# Substitutions in a minibinder directed at the Rho-binding antiterminator

The target was the Rho-binding antiterminator from Hymenobacteraceae.

Target sequence: MSKAYKPIDPAFHSELEQLVAKRVGARLQFFTDIHEFITRFGTLKELVTRGEEEYLILSTGEEIRLDRIVRIDDKPAPGYDEEYFKCDIGR

Starting binder sequence: PENLVKHLKKFDNYSRDERRQFFEMILDMYKDIEEDDDWSEEQREEFYRFIREYGGELRRKAEKYGELLSDENYEEFKEMLEEILN

Computed backbone of the complex, before any changes:
Amino acid sequence: MSKAYKPIDPAFHSELEQLVAKRVGARLQFFTDIHEFITRFGTLKELVTRGEEEYLILSTGEEIRLDRIVRIDDKPAPGYDEEYFKCDIGR
Amino acid sequence: PENLVKHLKKFDNYSRDERRQFFEMILDMYKDIEEDDDWSEEQREEFYRFIREYGGELRRKAEKYGELLSDENYEEFKEMLEEILN
């Protein structure tokens, strides 16, 4: 089941803006809205806002909600540290 | 283009699907450059420079792994390289 959208980290958002402006061809890893994990090469074409949600548009025509991006090339997206407990683990 | 160079250096370590997607992405960029107003002249020149600098390696990879592409895409990829490198 898809999660409600949460705005992504502003620093990561700025990185995406720069990559789109440069027309970067990237290897992306992300989840679909049916929680399917996908690896895709594509050119970063555009960032669009649809209501309260923001999407990255690839040259493939694929639209990826920003909070579902797991990795771009070798750099993990900040939101995908959530498999680990946060600071309350302590151990 | 630095990002494309990194992928080319790691190419042999990628899966079959990823290798195919990389070739298809390069070919799509080439087609977009000729048809899409959103590419700046500097970005077009950067793409052509990438192909000119790494065209030999791209040709070798396409010959070694070109069976991953449809016959049509493979011929288009070769034509792109010949057009830019000649």
């Amino acid at each position: 089941m898809s999660k409600a959208y949460k705005p992504i980290d502003p620093a990561f958002h700025s990185e995406l803006e720069q990559l789109v402006a440069k027309r970067v061809g990237a290897r992306l890893q992300f989840f679909t809205d049916i929680h399917e994990f996908i690896t895709r090469f594509g050119t970063l074409k555009e960032l669009v806002t649809r209501g309260e949600e923001e999407y990255l548009i690839l040259s493939t025509g694929e639209e990826i909600r920003l909070d579902r991006i797991v990795r771009i090339d070798d750099k993990p997206a900040p939101g995908y540290d959530e498999e680990y407990f946060k600071c309350d683990i302590g151990r | 283009p630095e990002n494309l160079v990194k992928h080319l250096k790691k190419f042999d370590n990628y899966s079959r699907d990823e290798r195919r997607q990389f070739f298809e992405m390069i070919l799509d960029m080439y087609k977009d450059i000729e048809e899409d107003d959103d590419w700046s002249e500097e970005q077009r020149e950067e793409f052509y420079r990438f192909i000119r600098e790494y065209g030999g390696e791209l040709r070798r990879k396409a010959e070694k792994y070109g069976e991953l592409l449809s016959d049509e895409n493979y011929e288009e990829f070769k034509e792109m390289l010949e057009e830019i490198l000649n």

All structures and changes in binding described here were predicted by computation, and none was measured in the laboratory.

## Y14L and Q21H

The Y14L and Q21H substitutions together seemed to hurt predicted binding, and the starting design remained the parent sequence. In the parent, the binder's loop residue Y14 lay against target R27 and F41. Q21, in helix 2, rested on target R40 and F41 and hydrogen-bonded to the F41 backbone. The variant could not be placed reliably on the target. Either the loss of the aromatic ring or the replacement of the flexible amide may have been responsible.

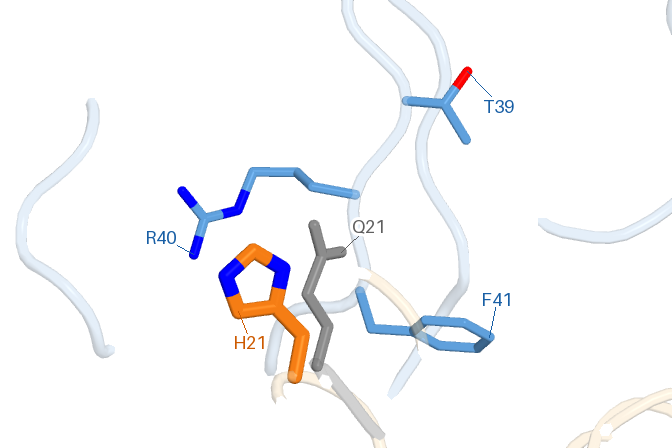
Q21H near target T39, R40 and F41, with the old side chain in gray, the new one in orange and target residues in blue. Here and below, any dashes link polar atoms that lie close in one sampled model; the text counts only contacts that most of the models share.

## N3H and D28Q

According to the prediction, the variant with N3H and D28Q bound the target better than the parent sequence, and both substitutions were carried forward. Like N3 before it, H3 in helix 1 touched target V24 and hydrogen-bonded to target D73. It gave up the bond to the backbone of target G25, which passed to binder H7. In helix 2, D28 had lacked a stable partner, and Q28 only grazed target S59. The gain could have come from the rearranged hydrogen bonds or from removing a negative charge at the edge of the interface.

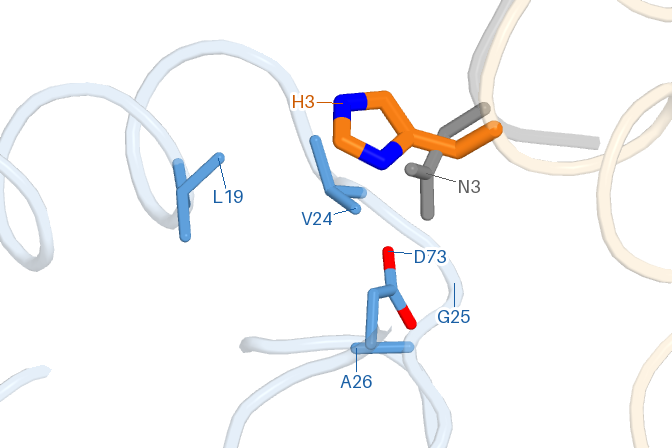
N3H with target V24, G25 and D73.

## H7Q

In the model, H7Q rendered the binder much stickier toward the target, and it joined the parent sequence. In helix 1, H7 had hydrogen-bonded to the target's G25 backbone and D73 while leaning on its R27 and F41. Q7 kept all of these except the contact with R27, so the contacts alone did not explain so large a gain. A flexible amide, able to donate and accept hydrogen bonds, may have reached the same partners with better geometry than a rigid ring.

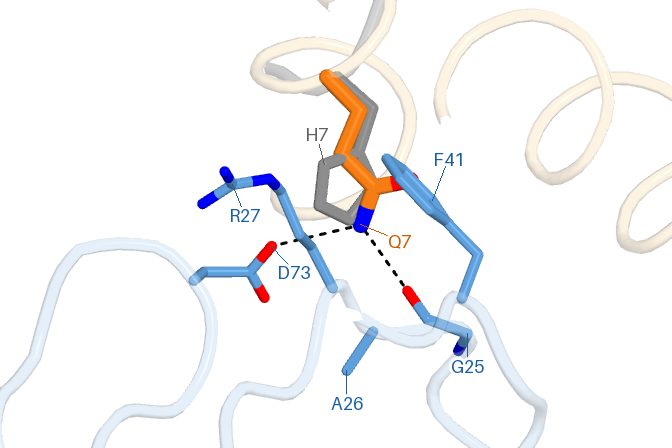
H7Q among target G25, R27, F41 and D73.

## E18Y and Q43F

With E18Y and Q43F, the binder was predicted to bind far less tightly, and neither substitution was kept. In helix 2, E18 had formed a salt bridge with target R27 and lain against target T39 and F41. In helix 3, Q43 had hydrogen-bonded to the target's A21 backbone and touched its K22 and R23. No dependable arrangement emerged for the variant. Tyrosine lacks the charge for the salt bridge and the phenylalanine side chain cannot supply the hydrogen bond, so both may have contributed.

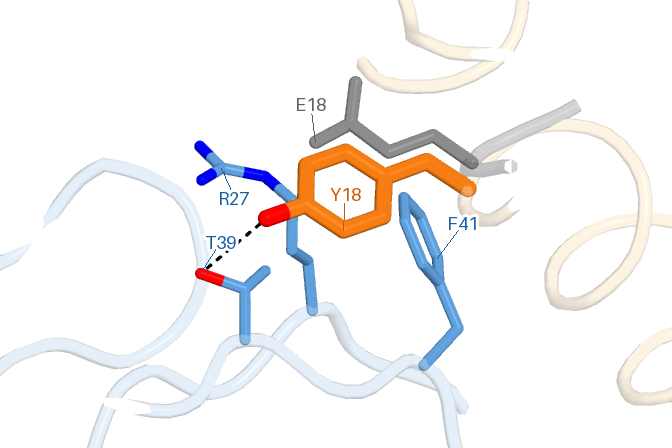
E18Y beside target R27, T39 and F41.

## M25E and M29A

Relative to the parent sequence, M25E and M29A greatly weakened the predicted association and were discarded. Both lay in helix 2, where M25 had covered target G25, F41 and G42, and M29 had merely brushed target R23, G25 and T43. The variant's position on the target was uncertain. Burying a carboxylate against glycines and an aromatic ring was probably costly, although that effect could not be separated from the shortening at position 29.

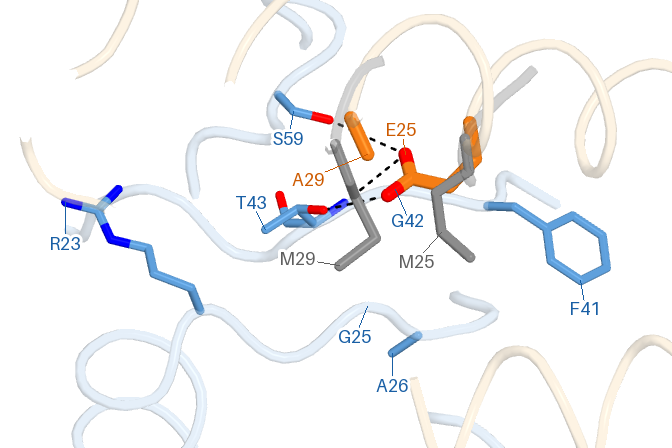
M25E and M29A with target R23, G25, F41, G42 and T43.

## R16N and Q28R

The short verdict on R16N and Q28R was better expected binding, and this variant became the parent sequence. Of these helix 2 positions, 16 had no lasting contact with the target before or after. At position 28, glutamine had only skimmed target S59, whereas arginine hydrogen-bonded to the S59 backbone and settled against target T60. The long side chain, tipped with donors suited to a backbone carbonyl, offered a plausible explanation, but no variant tested it apart from R16N.

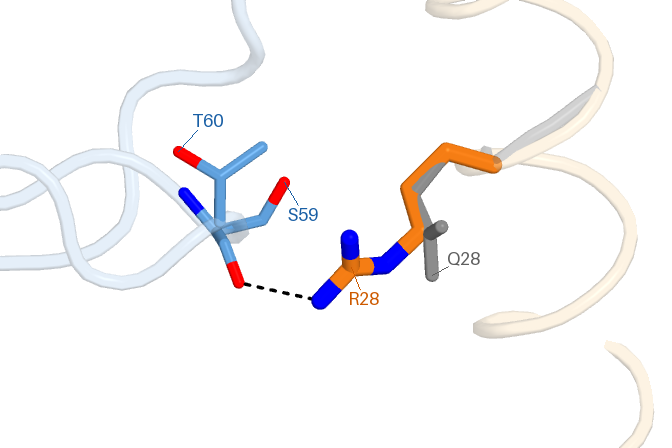
Q28R next to target S59 and T60.

## H3F and Y14K

The H3F and Y14K substitutions seemed to hurt predicted binding severely, and the parent sequence stood. Binder H3 had touched target V24 and hydrogen-bonded to target D73, while binder Y14 had rested on target R27 and F41. The variant yielded no trustworthy complex. Phenylalanine could not have preserved the bond to D73, and lysine would have exchanged a ring for a positive charge near R27. Either could account for the decline.

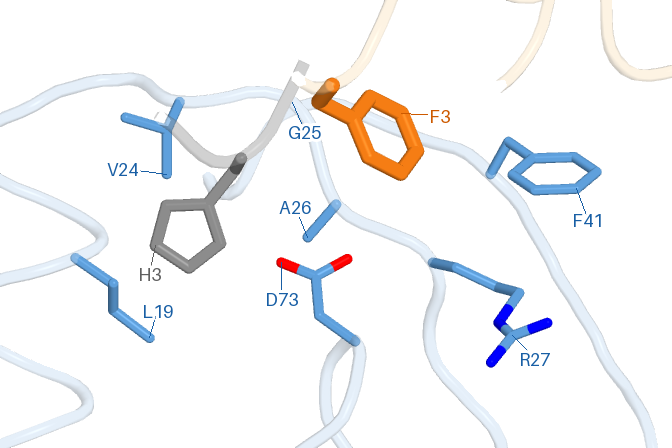
H3F with target V24, G25 and D73.

## Q21L

According to the prediction, the Q21L variant bound far worse than the parent sequence, and it was set aside. Binder Q21 had hydrogen-bonded to the target backbone at T39 and F41, besides lying against R40 and F41. Leucine retained only nonpolar contact with F41, and binder R28 lost its bond to the backbone of target S59. Since leucine is of similar size, the result suggested that the amide's ability to pair with the target backbone mattered more than bulk.

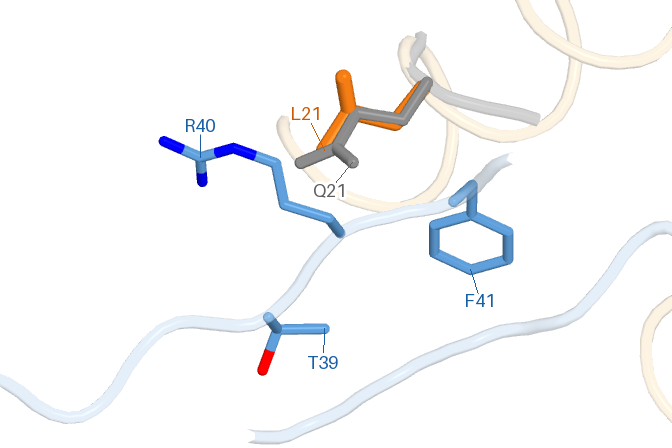
Q21L alongside target T39, R40 and F41.

## E18I and M29L

As modelled, E18I and M29L rendered the binder much less sticky toward the target, and both were dropped. The complex was too uncertain for new contacts to be read. Isoleucine removed the carboxylate that had paired with target R27, and its β-branched side chain is also less suited to a helix. Leucine was a conservative replacement for the lightly engaged binder M29, but a share in the loss could not be excluded.

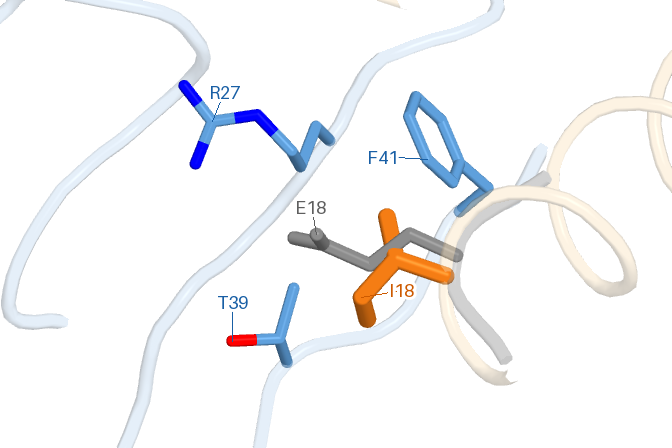
E18I near target R27, T39 and F41.

## Q7R and F22Y

With Q7R and F22Y, the binder appeared in the prediction to bind far less tightly, so the parent sequence was retained. Binder Q7 had linked the target's G25 backbone and D73, and both it and F22, in helix 2, had touched target F41. No reliable binding mode was found. Although arginine might pair with D73, it may have been too long for this site, and the tyrosine hydroxyl may have crowded a nonpolar contact. The two effects were not separated.

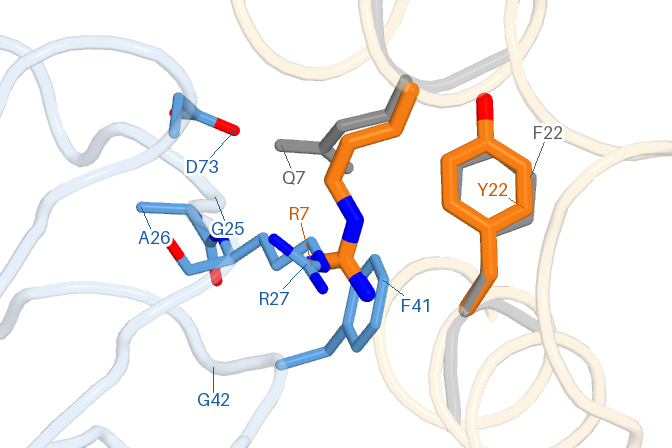
Q7R and F22Y laid onto the earlier design's pose, with target G25, F41 and D73.

## M25S

Relative to the parent sequence, M25S weakened the computed association and was not adopted. Serine still reached target F41 but no longer covered target G25 and G42. Binder R28 also shifted, touching target S59 while losing its hydrogen bond there and its contact with target T60. Glycines leave the backbone exposed, and the long, pliable methionine probably filled the space above them as a small polar residue could not.

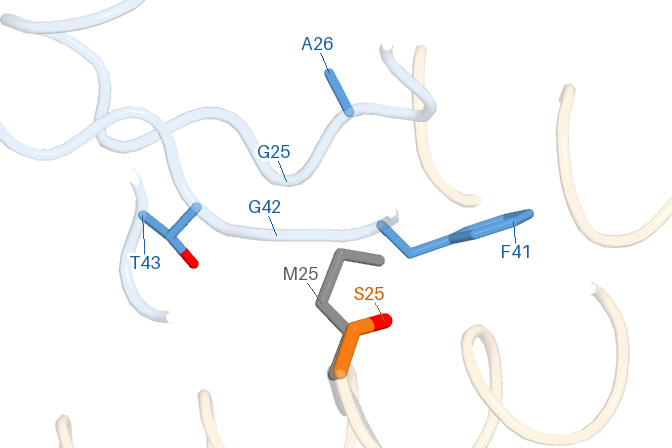
M25S with target G25, F41 and G42.

## E18L

In brief, E18L meant far worse predicted binding, and it was rejected. Leucine preserved the contacts with target T39 and F41 but lost the salt bridge to target R27, whose positive charge now lay close to that of binder K10. Elsewhere, binder L4 lost contact with target G25, and binder Q7 and Q21 lost their bonds to the target backbone at G25 and T39, respectively. Nonpolar contact apparently could not replace a charge pair that may also have kept the neighboring interactions aligned.

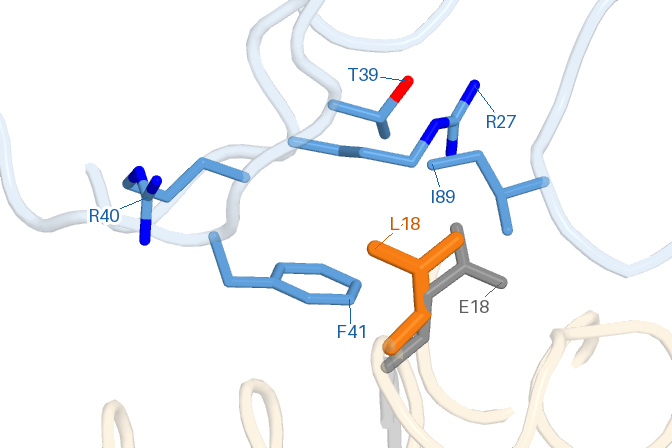
E18L among target R27, T39, R40 and F41.

## Q7E

The Q7E substitution seemed to hurt modelled binding greatly and was not carried forward. Glutamate lay against target A26, F41 and D73 and hydrogen-bonded to the backbone of target R27, but the bonds to the target's G25 backbone and D73 were gone. A new contact between binder H3 and target L19 did not compensate. Glutamate has nearly the shape of glutamine, so the likely causes were the missing donor and the negative charge placed close to D73.

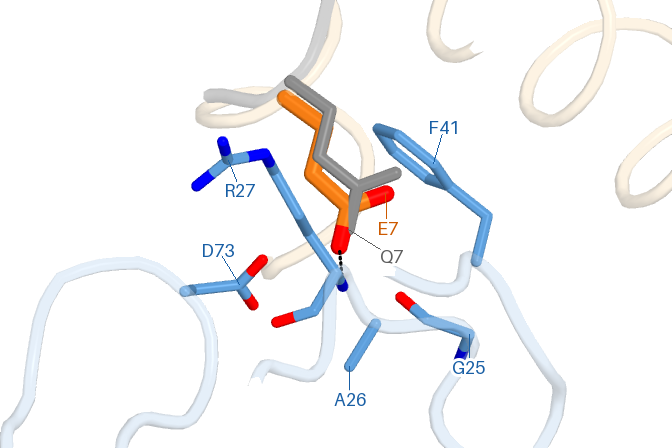
Q7E with target G25, A26, R27, F41 and D73.

## Y14H and W39D

According to the prediction, the variant with Y14H and W39D bound far worse than the parent sequence, which stayed in place. Both substitutions lay in binder loops. H14 kept contact with target F41 but not R27, and D39 had no stable partner where tryptophan had covered target R23 and T43.

The salt bridge to target D74 passed from binder K10 to K6, and binder Q7 gained contact with target A26. Binder L4 left target G25, and binder Q21 lost its bond to the backbone of target T39. Reduced aromatic surface plausibly loosened the interface, though the share of each substitution was unknown.

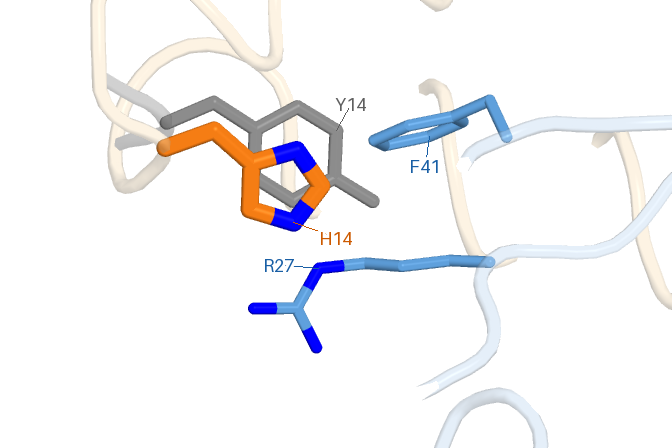
Y14H beside target R27 and F41.

## E18W

In the model, E18W left the binder much less sticky toward the target, and it was discarded. Tryptophan touched target R27, T39 and F41 and extended to target D88 and G90. However, the salt bridge was gone, and binder Y14 no longer rested on R27. Broader contact thus seemed a poor exchange for complementary charge, in keeping with the variants carrying tyrosine, isoleucine or leucine here.

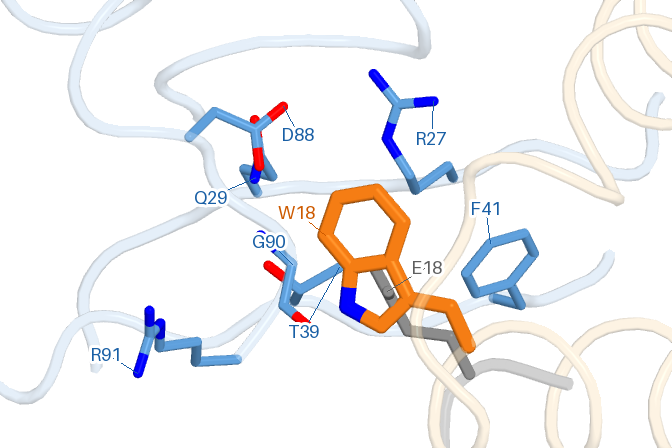
E18W with target R27, T39, F41, D88 and G90.

## Q43H

With Q43H, the binder was expected to bind less tightly, and glutamine was retained. Histidine stayed against target K22 but lost the bond to the target's A21 backbone and the contact with its R23. Binder D38 and Q21 lost hydrogen bonds to target R23 and T39, respectively, and binder R28 left target T60, while binder H3 gained packing against target D73. The ring probably could not reproduce the amide's reach, and the distant changes suggested a small shift of the whole binder.

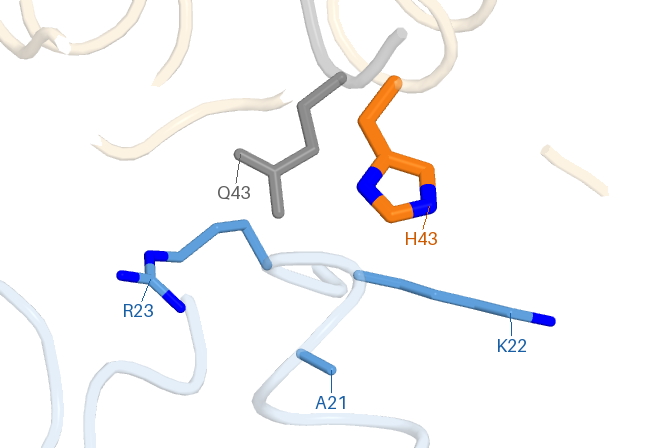
Q43H near target A21, K22 and R23.

## Q7P

Relative to the parent sequence, Q7P sharply weakened the predicted association and was not kept. Proline still touched target F41 but made no hydrogen bond to target G25 or D73. The backbone of binder D38 also lost its bond to target R23, and a new salt bridge between binder K6 and target D74 did not offset the losses. Besides lacking a donor, proline may have distorted helix 1.

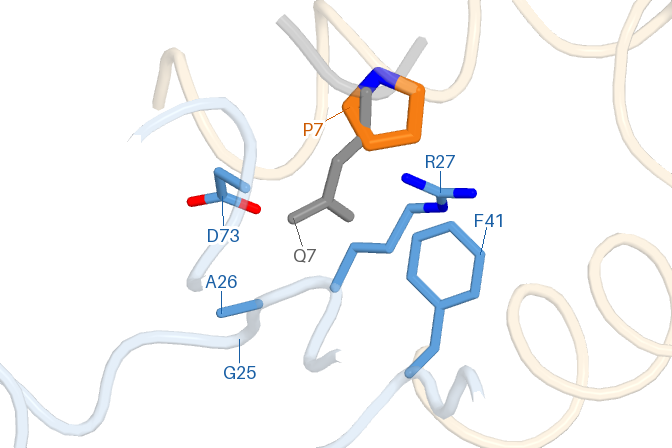
Q7P with target G25, F41 and D73.

## The design carrying N3H, H7Q, R16N and D28R

The best design overall combined N3H, H7Q, R16N and D28R, the last reached by way of glutamine. It was predicted to bind far better than the starting design, and its interface was modelled with confidence.

Final binder sequence: PEHLVKQLKKFDNYSNDERRQFFEMILRMYKDIEEDDDWSEEQREEFYRFIREYGGELRRKAEKYGELLSDENYEEFKEMLEEILN

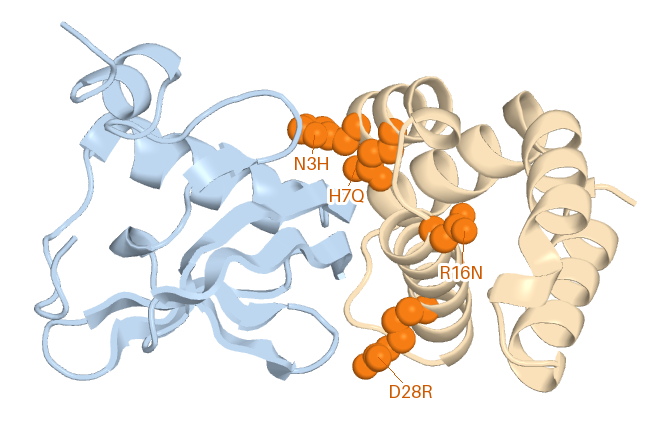
The final complex, with the target in pale blue, the binder in pale orange and the side chains that differ from the start as orange spheres.

## What the target favored in a binder

The predictions favored a binder that surrounded target F41 and hydrogen-bonded to the exposed backbone nearby. Binder Y14, F22 and M25 supplied aromatic or long nonpolar side chains around that ring. Single substitutions gave the strongest support to glutamine at position 7, bridging the target's G25 backbone and D73; glutamate at 18, paired with target R27; and glutamine at 21, bonded to the target backbone at T39 and F41.

At the margins, the predictions preferred glutamine at position 43 for the backbone of target A21. Histidine at 3, arginine at 28 and tryptophan at 39 appeared to suit target D73, S59 and R23, respectively, although the evidence came only from paired substitutions. Binder L4, K10 and D38 also made contact but were never varied.

The predictions disfavored trading the charge at 18 or the amide at 21 for hydrophobic bulk, placing an acid or proline at 7, and shrinking M25 to a small polar residue. Variants that replaced the aromatic residues at 14, 22 or 39 also fared worse, always as part of a pair. Across the series, matching the target's charges and backbone groups seemed to matter more to predicted binding than touching more of its surface.